# Mutating a minibinder against a DUF5615 domain-containing protein

The binder covered a surface made of helices, a strand and nearby loops on its target, a DUF5615 domain-containing protein from a Chloroflexota bacterium. This site mixed charged side chains with nonpolar patches and accessible backbone.

Target sequence: MRLLLDEQQDPAIAQSLRKEGLDVIAVAERPELREISDADVLAAAIADRRAVVTEDVRDFTVLHRRFLEQGRTHYGIVFTSRTRLPRHKAGRRALLAALRSMLGTHESEDALRDQLIWLG

Starting minibinder, 71 residues: QEIEGVIPQRQTDGRYLIILPGKDSPDDYYVLEVILIDSKEELKKVAEEVIKKANEKVREELKKFIKEVEQ

Here is the predicted structure of the unmutated complex.
Amino acid sequence: MRLLLDEQQDPAIAQSLRKEGLDVIAVAERPELREISDADVLAAAIADRRAVVTEDVRDFTVLHRRFLEQGRTHYGIVFTSRTRLPRHKAGRRALLAALRSMLGTHESEDALRDQLIWLG
Amino acid sequence: QEIEGVIPQRQTDGRYLIILPGKDSPDDYYVLEVILIDSKEELKKVAEEVIKKANEKVREELKKFIKEVEQ
Repeated sequence: MRLLLDEQQDPAIAQSLRKEGLDVIAVAERPELREISDADVLAAAIADRRAVVTEDVRDFTVLHRRFLEQGRTHYGIVFTSRTRLPRHKAGRRALLAALRSMLGTHESEDALRDQLIWLG
Repeated sequence: QEIEGVIPQRQTDGRYLIILPGKDSPDDYYVLEVILIDSKEELKKVAEEVIKKANEKVREELKKFIKEVEQ
């Protein structure tokens, strides 16, 4: 399983997971991906065979539905909640632990193909 | 009003997810409700409530999902 954290996520989370040998990158780490639309984030994730991690349930659910209607596939969309996984230091630790557990359980890049997953 | 869409999903941790989308425009949807479900029994109860308010497309999709979950 390979992940792309969207712009809202702290890039330090991707850096920490990579130090553990887990394949995670963040939009915030890539100048060419900054300030692009959610559709372009999903397209970039697909091109690199990654699931997207996001807090934007509405926009990515809409994109998911459009993809299915068009016969297109993605490598998964993982939803996080600011209520359970807030962006401050303690919430960042909880998000890191949740992502580590999911990555450790599902090693295939196809593990989340065309799925919406609620983390937490 | 009649429920015209549903996105049922198995979760990686054994839970179930039901998303009830609506529409912002003729070609767009928005999320009305996200329902996380801990058991097959609760899933059937939630699905029955949605089916009561749903069009034929949604009813067929939920019945298919329940059948797949029970395998």

The binder's three strands lay across the target's helical stretch from Val57 to Arg65 and its strand from Gln115 to Trp118. All structures and binding effects described here were computed predictions, not experimental findings. Each candidate was made from the best design so far, called the parent, and compared with it.

## Gln9Phe+Arg15Lys+Val34Ala

After Gln9Phe+Arg15Lys+Val34Ala, the binder was predicted to hold the target far more loosely than the parent did. In the parent, Gln9 hydrogen-bonded to the target backbone at Leu116, Arg15 did so at Trp118 and Gly120, and Val34 rested against target Trp118. Phenylalanine lacks glutamine's amide, lysine has fewer donors than arginine, and alanine offers little surface. Any of these could have mattered, but the candidate could not be placed reliably on the target.

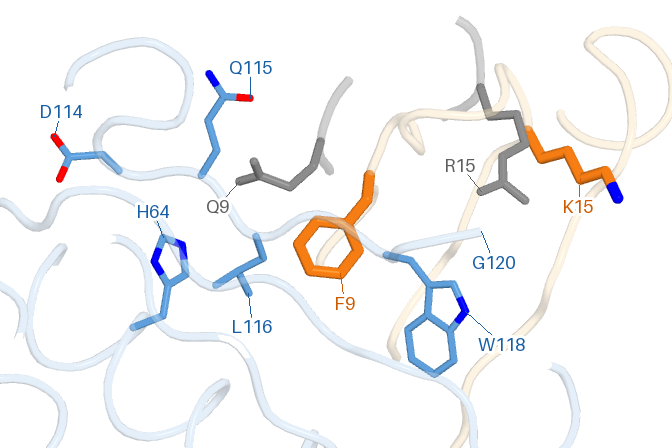
Gln9Phe and Arg15Lys near target Gln115, Leu116, Trp118 and Gly120, with old side chains gray, new ones orange and target residues blue. Dashes in these pictures mark polar contacts in a single prediction; the text goes by what most predictions agree on, which may be fewer bonds.

## Leu36Ala

Leu36Ala was expected to weaken the complex greatly. Leu36, on the binder's third strand, had packed against target Trp118, and with alanine no dependable binding arrangement emerged. A methyl group was probably too small to cover the broad indole ring.

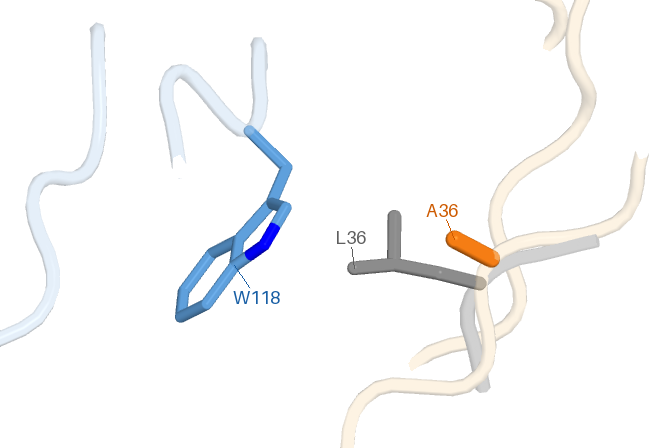
Leu36Ala beside target Trp118.

## Thr12Leu

Thr12Leu was flagged as making little difference to predicted affinity, and the parent stayed. In this binder loop, threonine touched target His106 and Ile117, while leucine also reached Met102 and Leu112. However, binder Gln9 stopped packing against target Leu116, and binder Arg15 lost its hydrogen bond to target Trp118. These losses may have offset the added nonpolar contact.

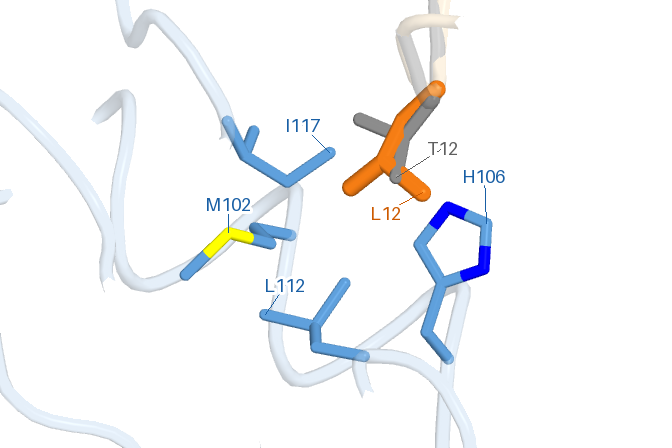
Thr12Leu among target Met102, His106, Leu112 and Ile117.

## Pro21Leu+Tyr29Trp+Lys53Glu

With Pro21Leu+Tyr29Trp+Lys53Glu, the modelled binder held on far more tightly, and this candidate became the parent. On the second strand, Leu21 met target Arg65, where proline had made no lasting contact. On the third, Trp29 kept tyrosine's contact with Arg65, added target Val62 and Glu69, and hydrogen-bonded to Glu69. Binder Ile7 gave up Arg65, and helical position 53 had no steady target partner before or after.

An indole can shelter an arginine side chain while donating a hydrogen bond to a carboxylate. That was a plausible source of the gain, although none of these mutations was tested alone.

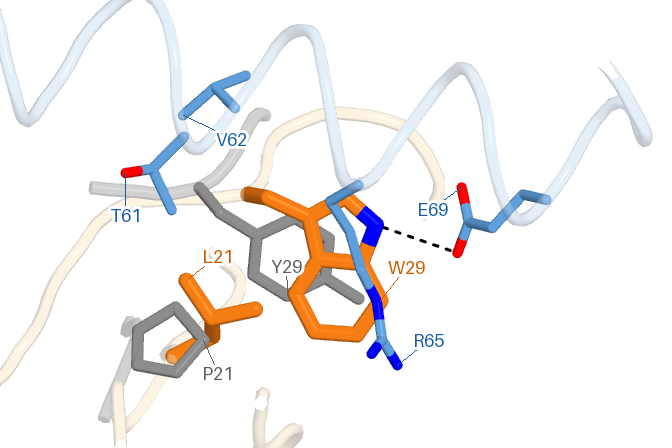
Tyr29Trp and Pro21Leu near target Thr61, Val62, Arg65 and Glu69.

## Gln9Asp+Leu21Ala+Leu36Pro

Gln9Asp+Leu21Ala+Leu36Pro was expected to give a much weaker complex. The parent's Gln9 had engaged target Gln115 and Leu116, while its Leu21 and Leu36 lay against target Arg65 and Trp118, respectively. Losing an amide donor and shrinking both leucines may have loosened both parts of the site, but the new geometry was too uncertain to tell.

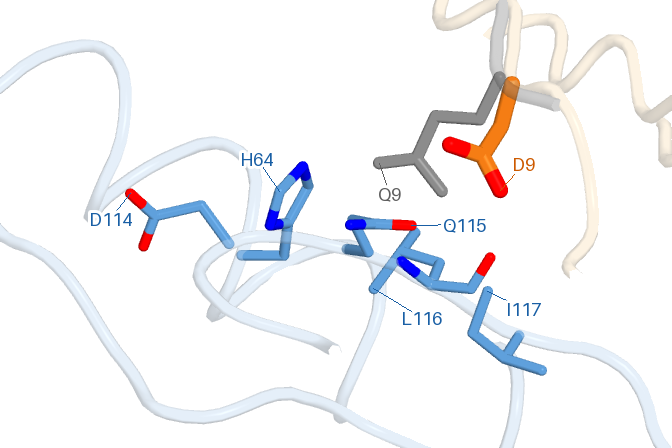
Gln9Asp laid onto the parent's pose, near target Asp114, Gln115 and Leu116.

## Ile7Leu+Asp13Asn+Leu36Pro

The prediction for Ile7Leu+Asp13Asn+Leu36Pro flagged a loss of affinity. On the binder's first strand, Leu7 kept isoleucine's contact with target His64 but lost Leu116. Loop position 13 still had no regular partner. Pro36 retained target Trp118, now joined by binder Leu17. Binder Gln9, Thr12 and Arg15 lost contacts with target Gln115, Ile117 and Trp118, respectively, suggesting a poorer fit along the target strand.

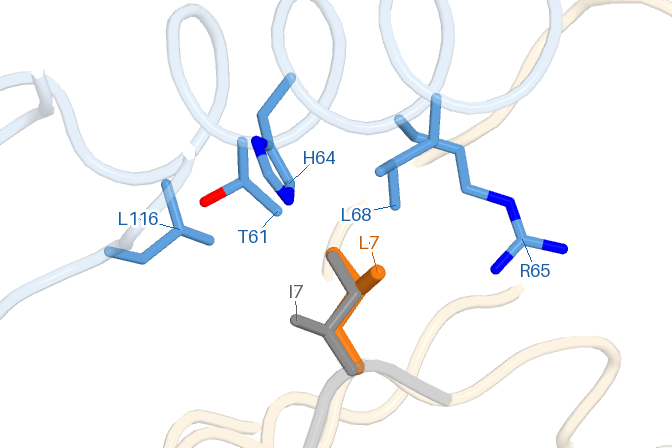
Ile7Leu near target His64, Arg65 and Leu116.

## Leu17Phe

After Leu17Phe, the computed grip was looser than the parent's. On the binder's second strand, leucine had touched target Leu116, and phenylalanine reached Trp118 too. Binder Gln11 also gained packing against Trp118 but lost its hydrogen bond to the Leu116 backbone, and binder Thr12 left target Ile117. The larger ring apparently added packing at the expense of more useful neighbouring interactions.

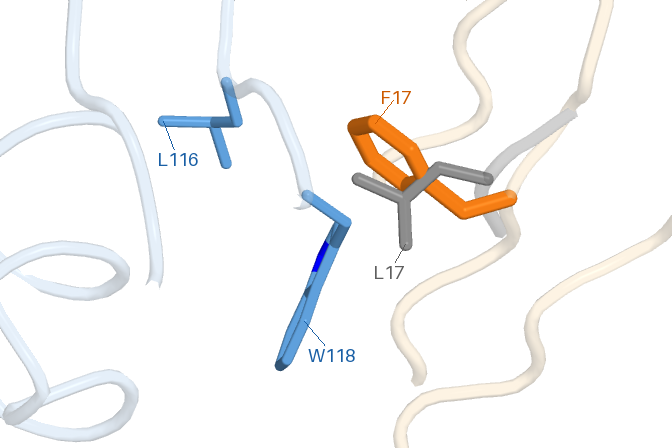
Leu17Phe beside target Leu116 and Trp118.

## Ile51Lys

Ile51Lys was expected to leave the complex essentially unchanged, and was not carried forward. Neither side chain at this position in the binder's first helix engaged the target consistently, which probably explained why a new charge mattered so little.

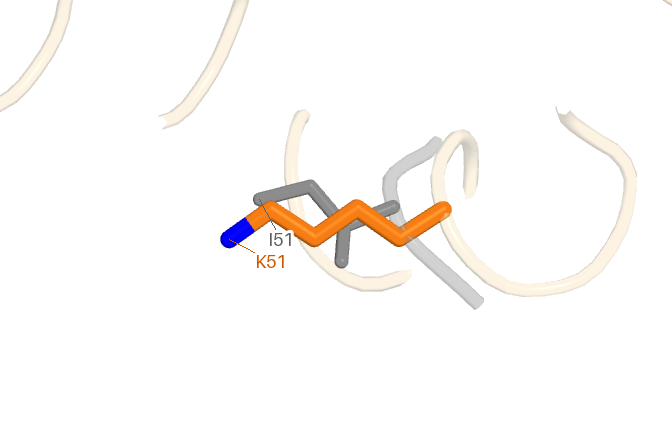
Ile51Lys, with no target residue close enough to be drawn.

## Leu36Ile

Leu36Ile registered as roughly neutral for predicted affinity, so leucine stayed. Isoleucine preserved the packing against target Trp118, although binder Thr12 lost touch with target Ile117. Taken with the alanine result, this suggested that nonpolar bulk mattered more here than exact branching.

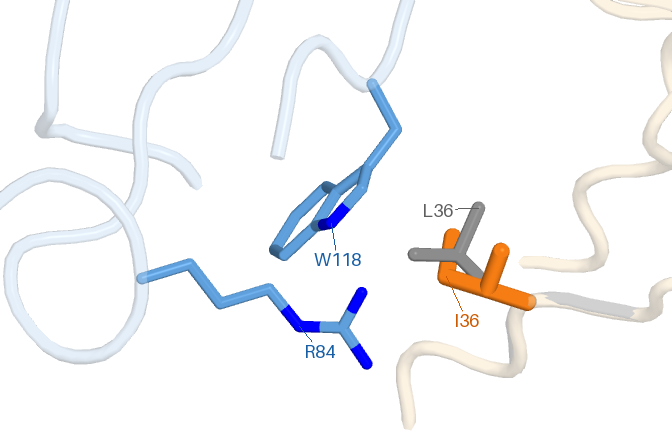
Leu36Ile near target Arg84 and Trp118.

## Asp13Tyr+Ile19Thr+Trp29Lys

After Asp13Tyr+Ile19Thr+Trp29Lys, the binder was predicted to hold on far more loosely. In the parent, Asp13 had no stable target contact, Ile19 leaned on target Thr61, and Trp29 spanned target Val62, Arg65 and Glu69. Threonine reduced the nonpolar surface, and lysine replaced the indole with a positive charge that Arg65 might repel. Without a trustworthy model of the complex, the cause remained open.

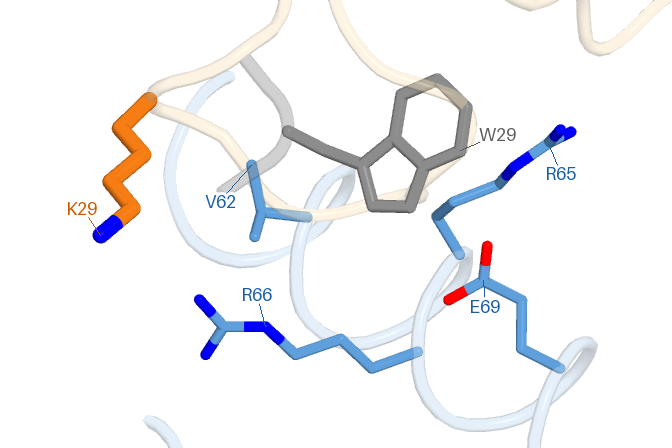
Trp29Lys laid onto the parent's pose, near target Val62, Arg65, Arg66 and Glu69.

## Thr12Leu on the Pro21Leu+Tyr29Trp+Lys53Glu parent

Here Thr12Leu was expected to strengthen the complex, and the candidate became the parent. Leucine again extended threonine's contacts with target His106 and Ile117 to Met102 and Leu112. Binder Leu17 lost target Leu116, but the earlier losses at binder Gln9 and Arg15 did not recur. The value of filling this largely nonpolar patch thus seemed to depend on the rest of the binder.

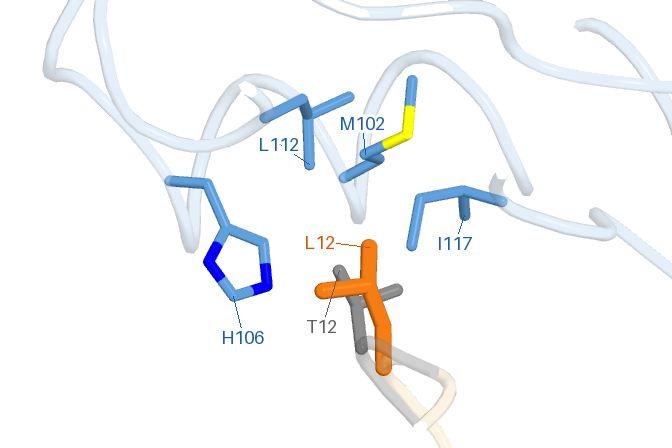
Thr12Leu with target Met102, His106, Leu112 and Ile117.

## Gln11Trp+Leu12Val+Leu36Val

Gln11Trp+Leu12Val+Leu36Val was flagged for a large predicted affinity loss. Gln11, on the binder's first strand, had hydrogen-bonded to the target backbone at Leu116 and Trp118. Tryptophan replaced its amide with a bulky ring, while the valines shortened the reach toward the target's Met102 patch and Trp118. No convincing placement was found, and the effects could not be separated.

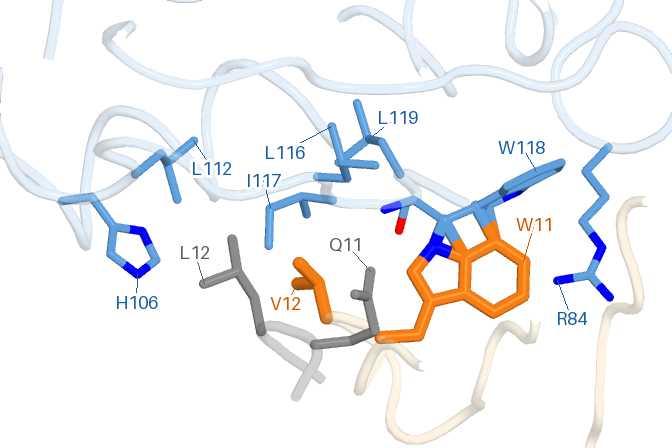
Gln11Trp and Leu12Val near target His106, Leu112, Leu116, Ile117 and Trp118.

## Gly5Gln+Arg15Asn+Val31Glu

With Gly5Gln+Arg15Asn+Val31Glu, the modelled hold was much looser than the parent's. Binder Gln5 settled against target Arg65, which glycine had only grazed, but Asn15 lost arginine's bonds to the target backbone. Binder Val31 had packed against target Arg58 and Thr61 and bonded to Arg58 through its own backbone. Glu31 merely brushed Val57 and Arg58, despite the apparent charge match.

Binder Leu17 and Leu21 picked up target Leu116 and Thr61, respectively. However, binder Val6 lost its backbone hydrogen bond to target Arg65, and Trp29 lost its Arg65 packing and Glu69 bond. The new packing probably could not repay the lost hydrogen bonds.

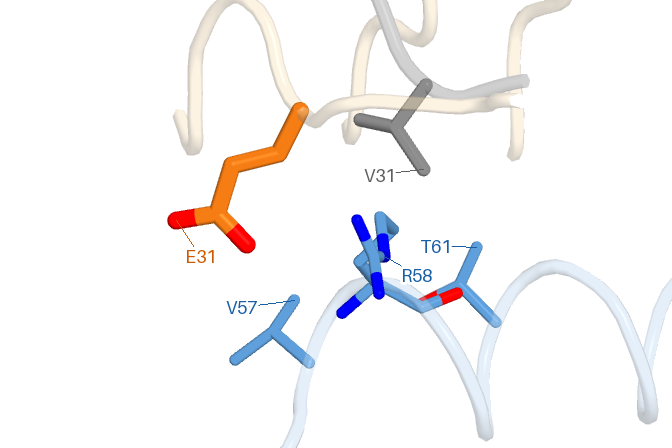
Val31Glu near target Val57, Arg58 and Thr61.

## Val6Tyr+Arg15Trp+Val31Glu

Val6Tyr+Arg15Trp+Val31Glu was expected to weaken the complex severely. The parent's Val6 and Val31 backbones had bonded to target Arg65 and Arg58, and its Arg15 to target Trp118 and Gly120. The new contacts could not be assigned with confidence. As in the previous candidate, Arg15 was removed and Glu31 introduced, casting suspicion on both changes without isolating either.

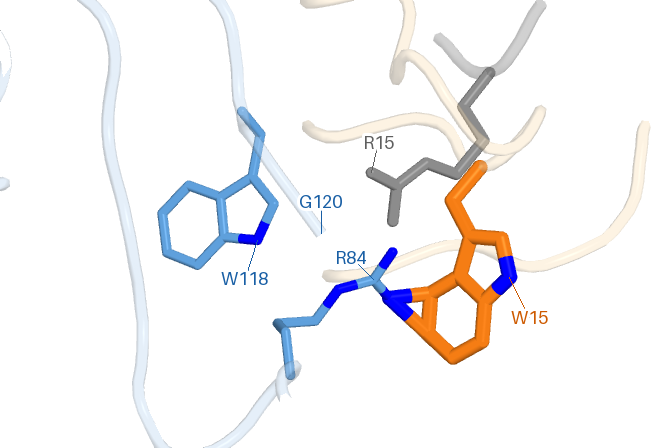
Arg15Trp near target Arg84, Trp118 and Gly120.

## Gln11Ile

The prediction for Gln11Ile pointed to a steep loss of affinity. Glutamine had rested on target Ile117 while bonding to the backbone on either side. Isoleucine's side chain cannot form hydrogen bonds, which may be why no well-defined complex appeared.

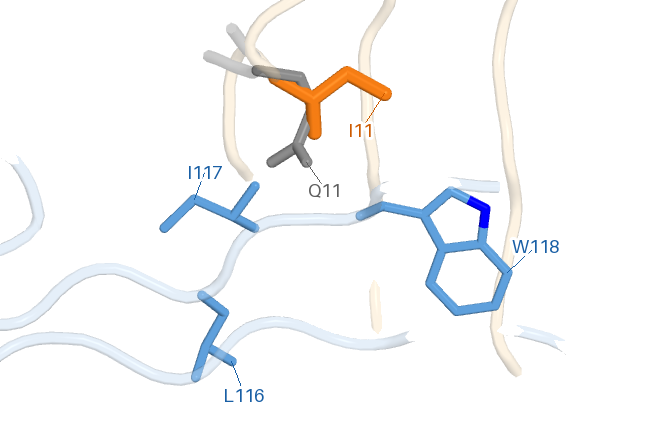
Gln11Ile beside target Leu116, Ile117 and Trp118.

## Gln11Arg

After Gln11Arg, the binder was predicted to hold on far more loosely than the parent, and its position on the target was unresolved. Arginine is longer than glutamine, and its side chain donates hydrogen bonds without accepting them. Polarity alone therefore seemed insufficient: the target backbone at Leu116 and Trp118 probably suited an amide that could do both.

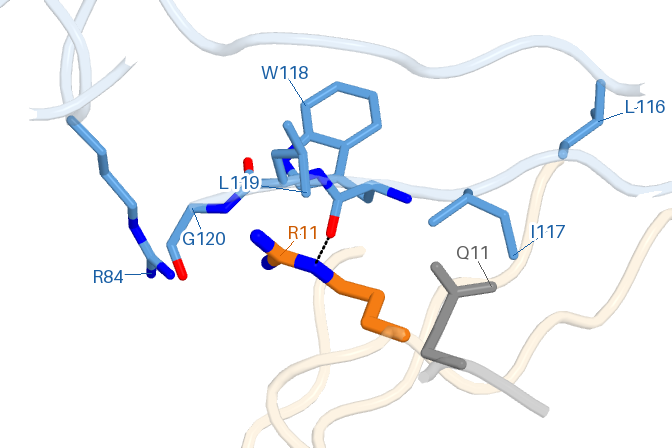
Gln11Arg near target Arg84, Leu116, Ile117 and Trp118.

## Thr12Leu+Pro21Leu+Tyr29Trp+Lys53Glu

The best design overall carried these four mutations and was predicted to bind far better than the start, with a confidently modelled interface.

Final sequence: QEIEGVIPQRQLDGRYLIILLGKDSPDDWYVLEVILIDSKEELKKVAEEVIKEANEKVREELKKFIKEVEQ

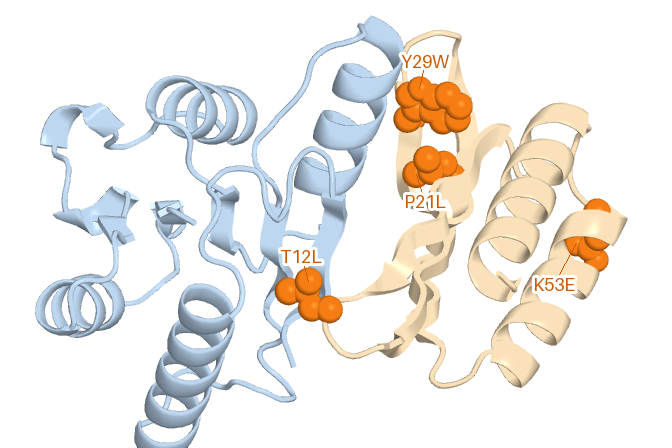
The final complex, with the target pale blue, the binder pale orange and side chains that differ from the start as orange spheres.

## What the target wanted from a binder

Along the target strand, the predictions favored hydrogen bonds to the backbone, flanked by nonpolar packing. The clearest preferences were glutamine at binder position 11 and leucine or isoleucine at 36, against target Trp118. Binder Gln9 and Arg15 also bonded to this backbone, but were changed only in combinations. Leucine at 12 helped once the other retained mutations were present.

Over the target helix, the predictions favored binder Leu21 and Trp29 together around target Arg65 and Glu69, with nonpolar Ile19 and Val31 retained against target Thr61. They disfavored isoleucine or arginine at binder position 11, alanine at 36 and phenylalanine at 17, as well as the combinations that removed Arg15 or put lysine at 29 or glutamate at 31.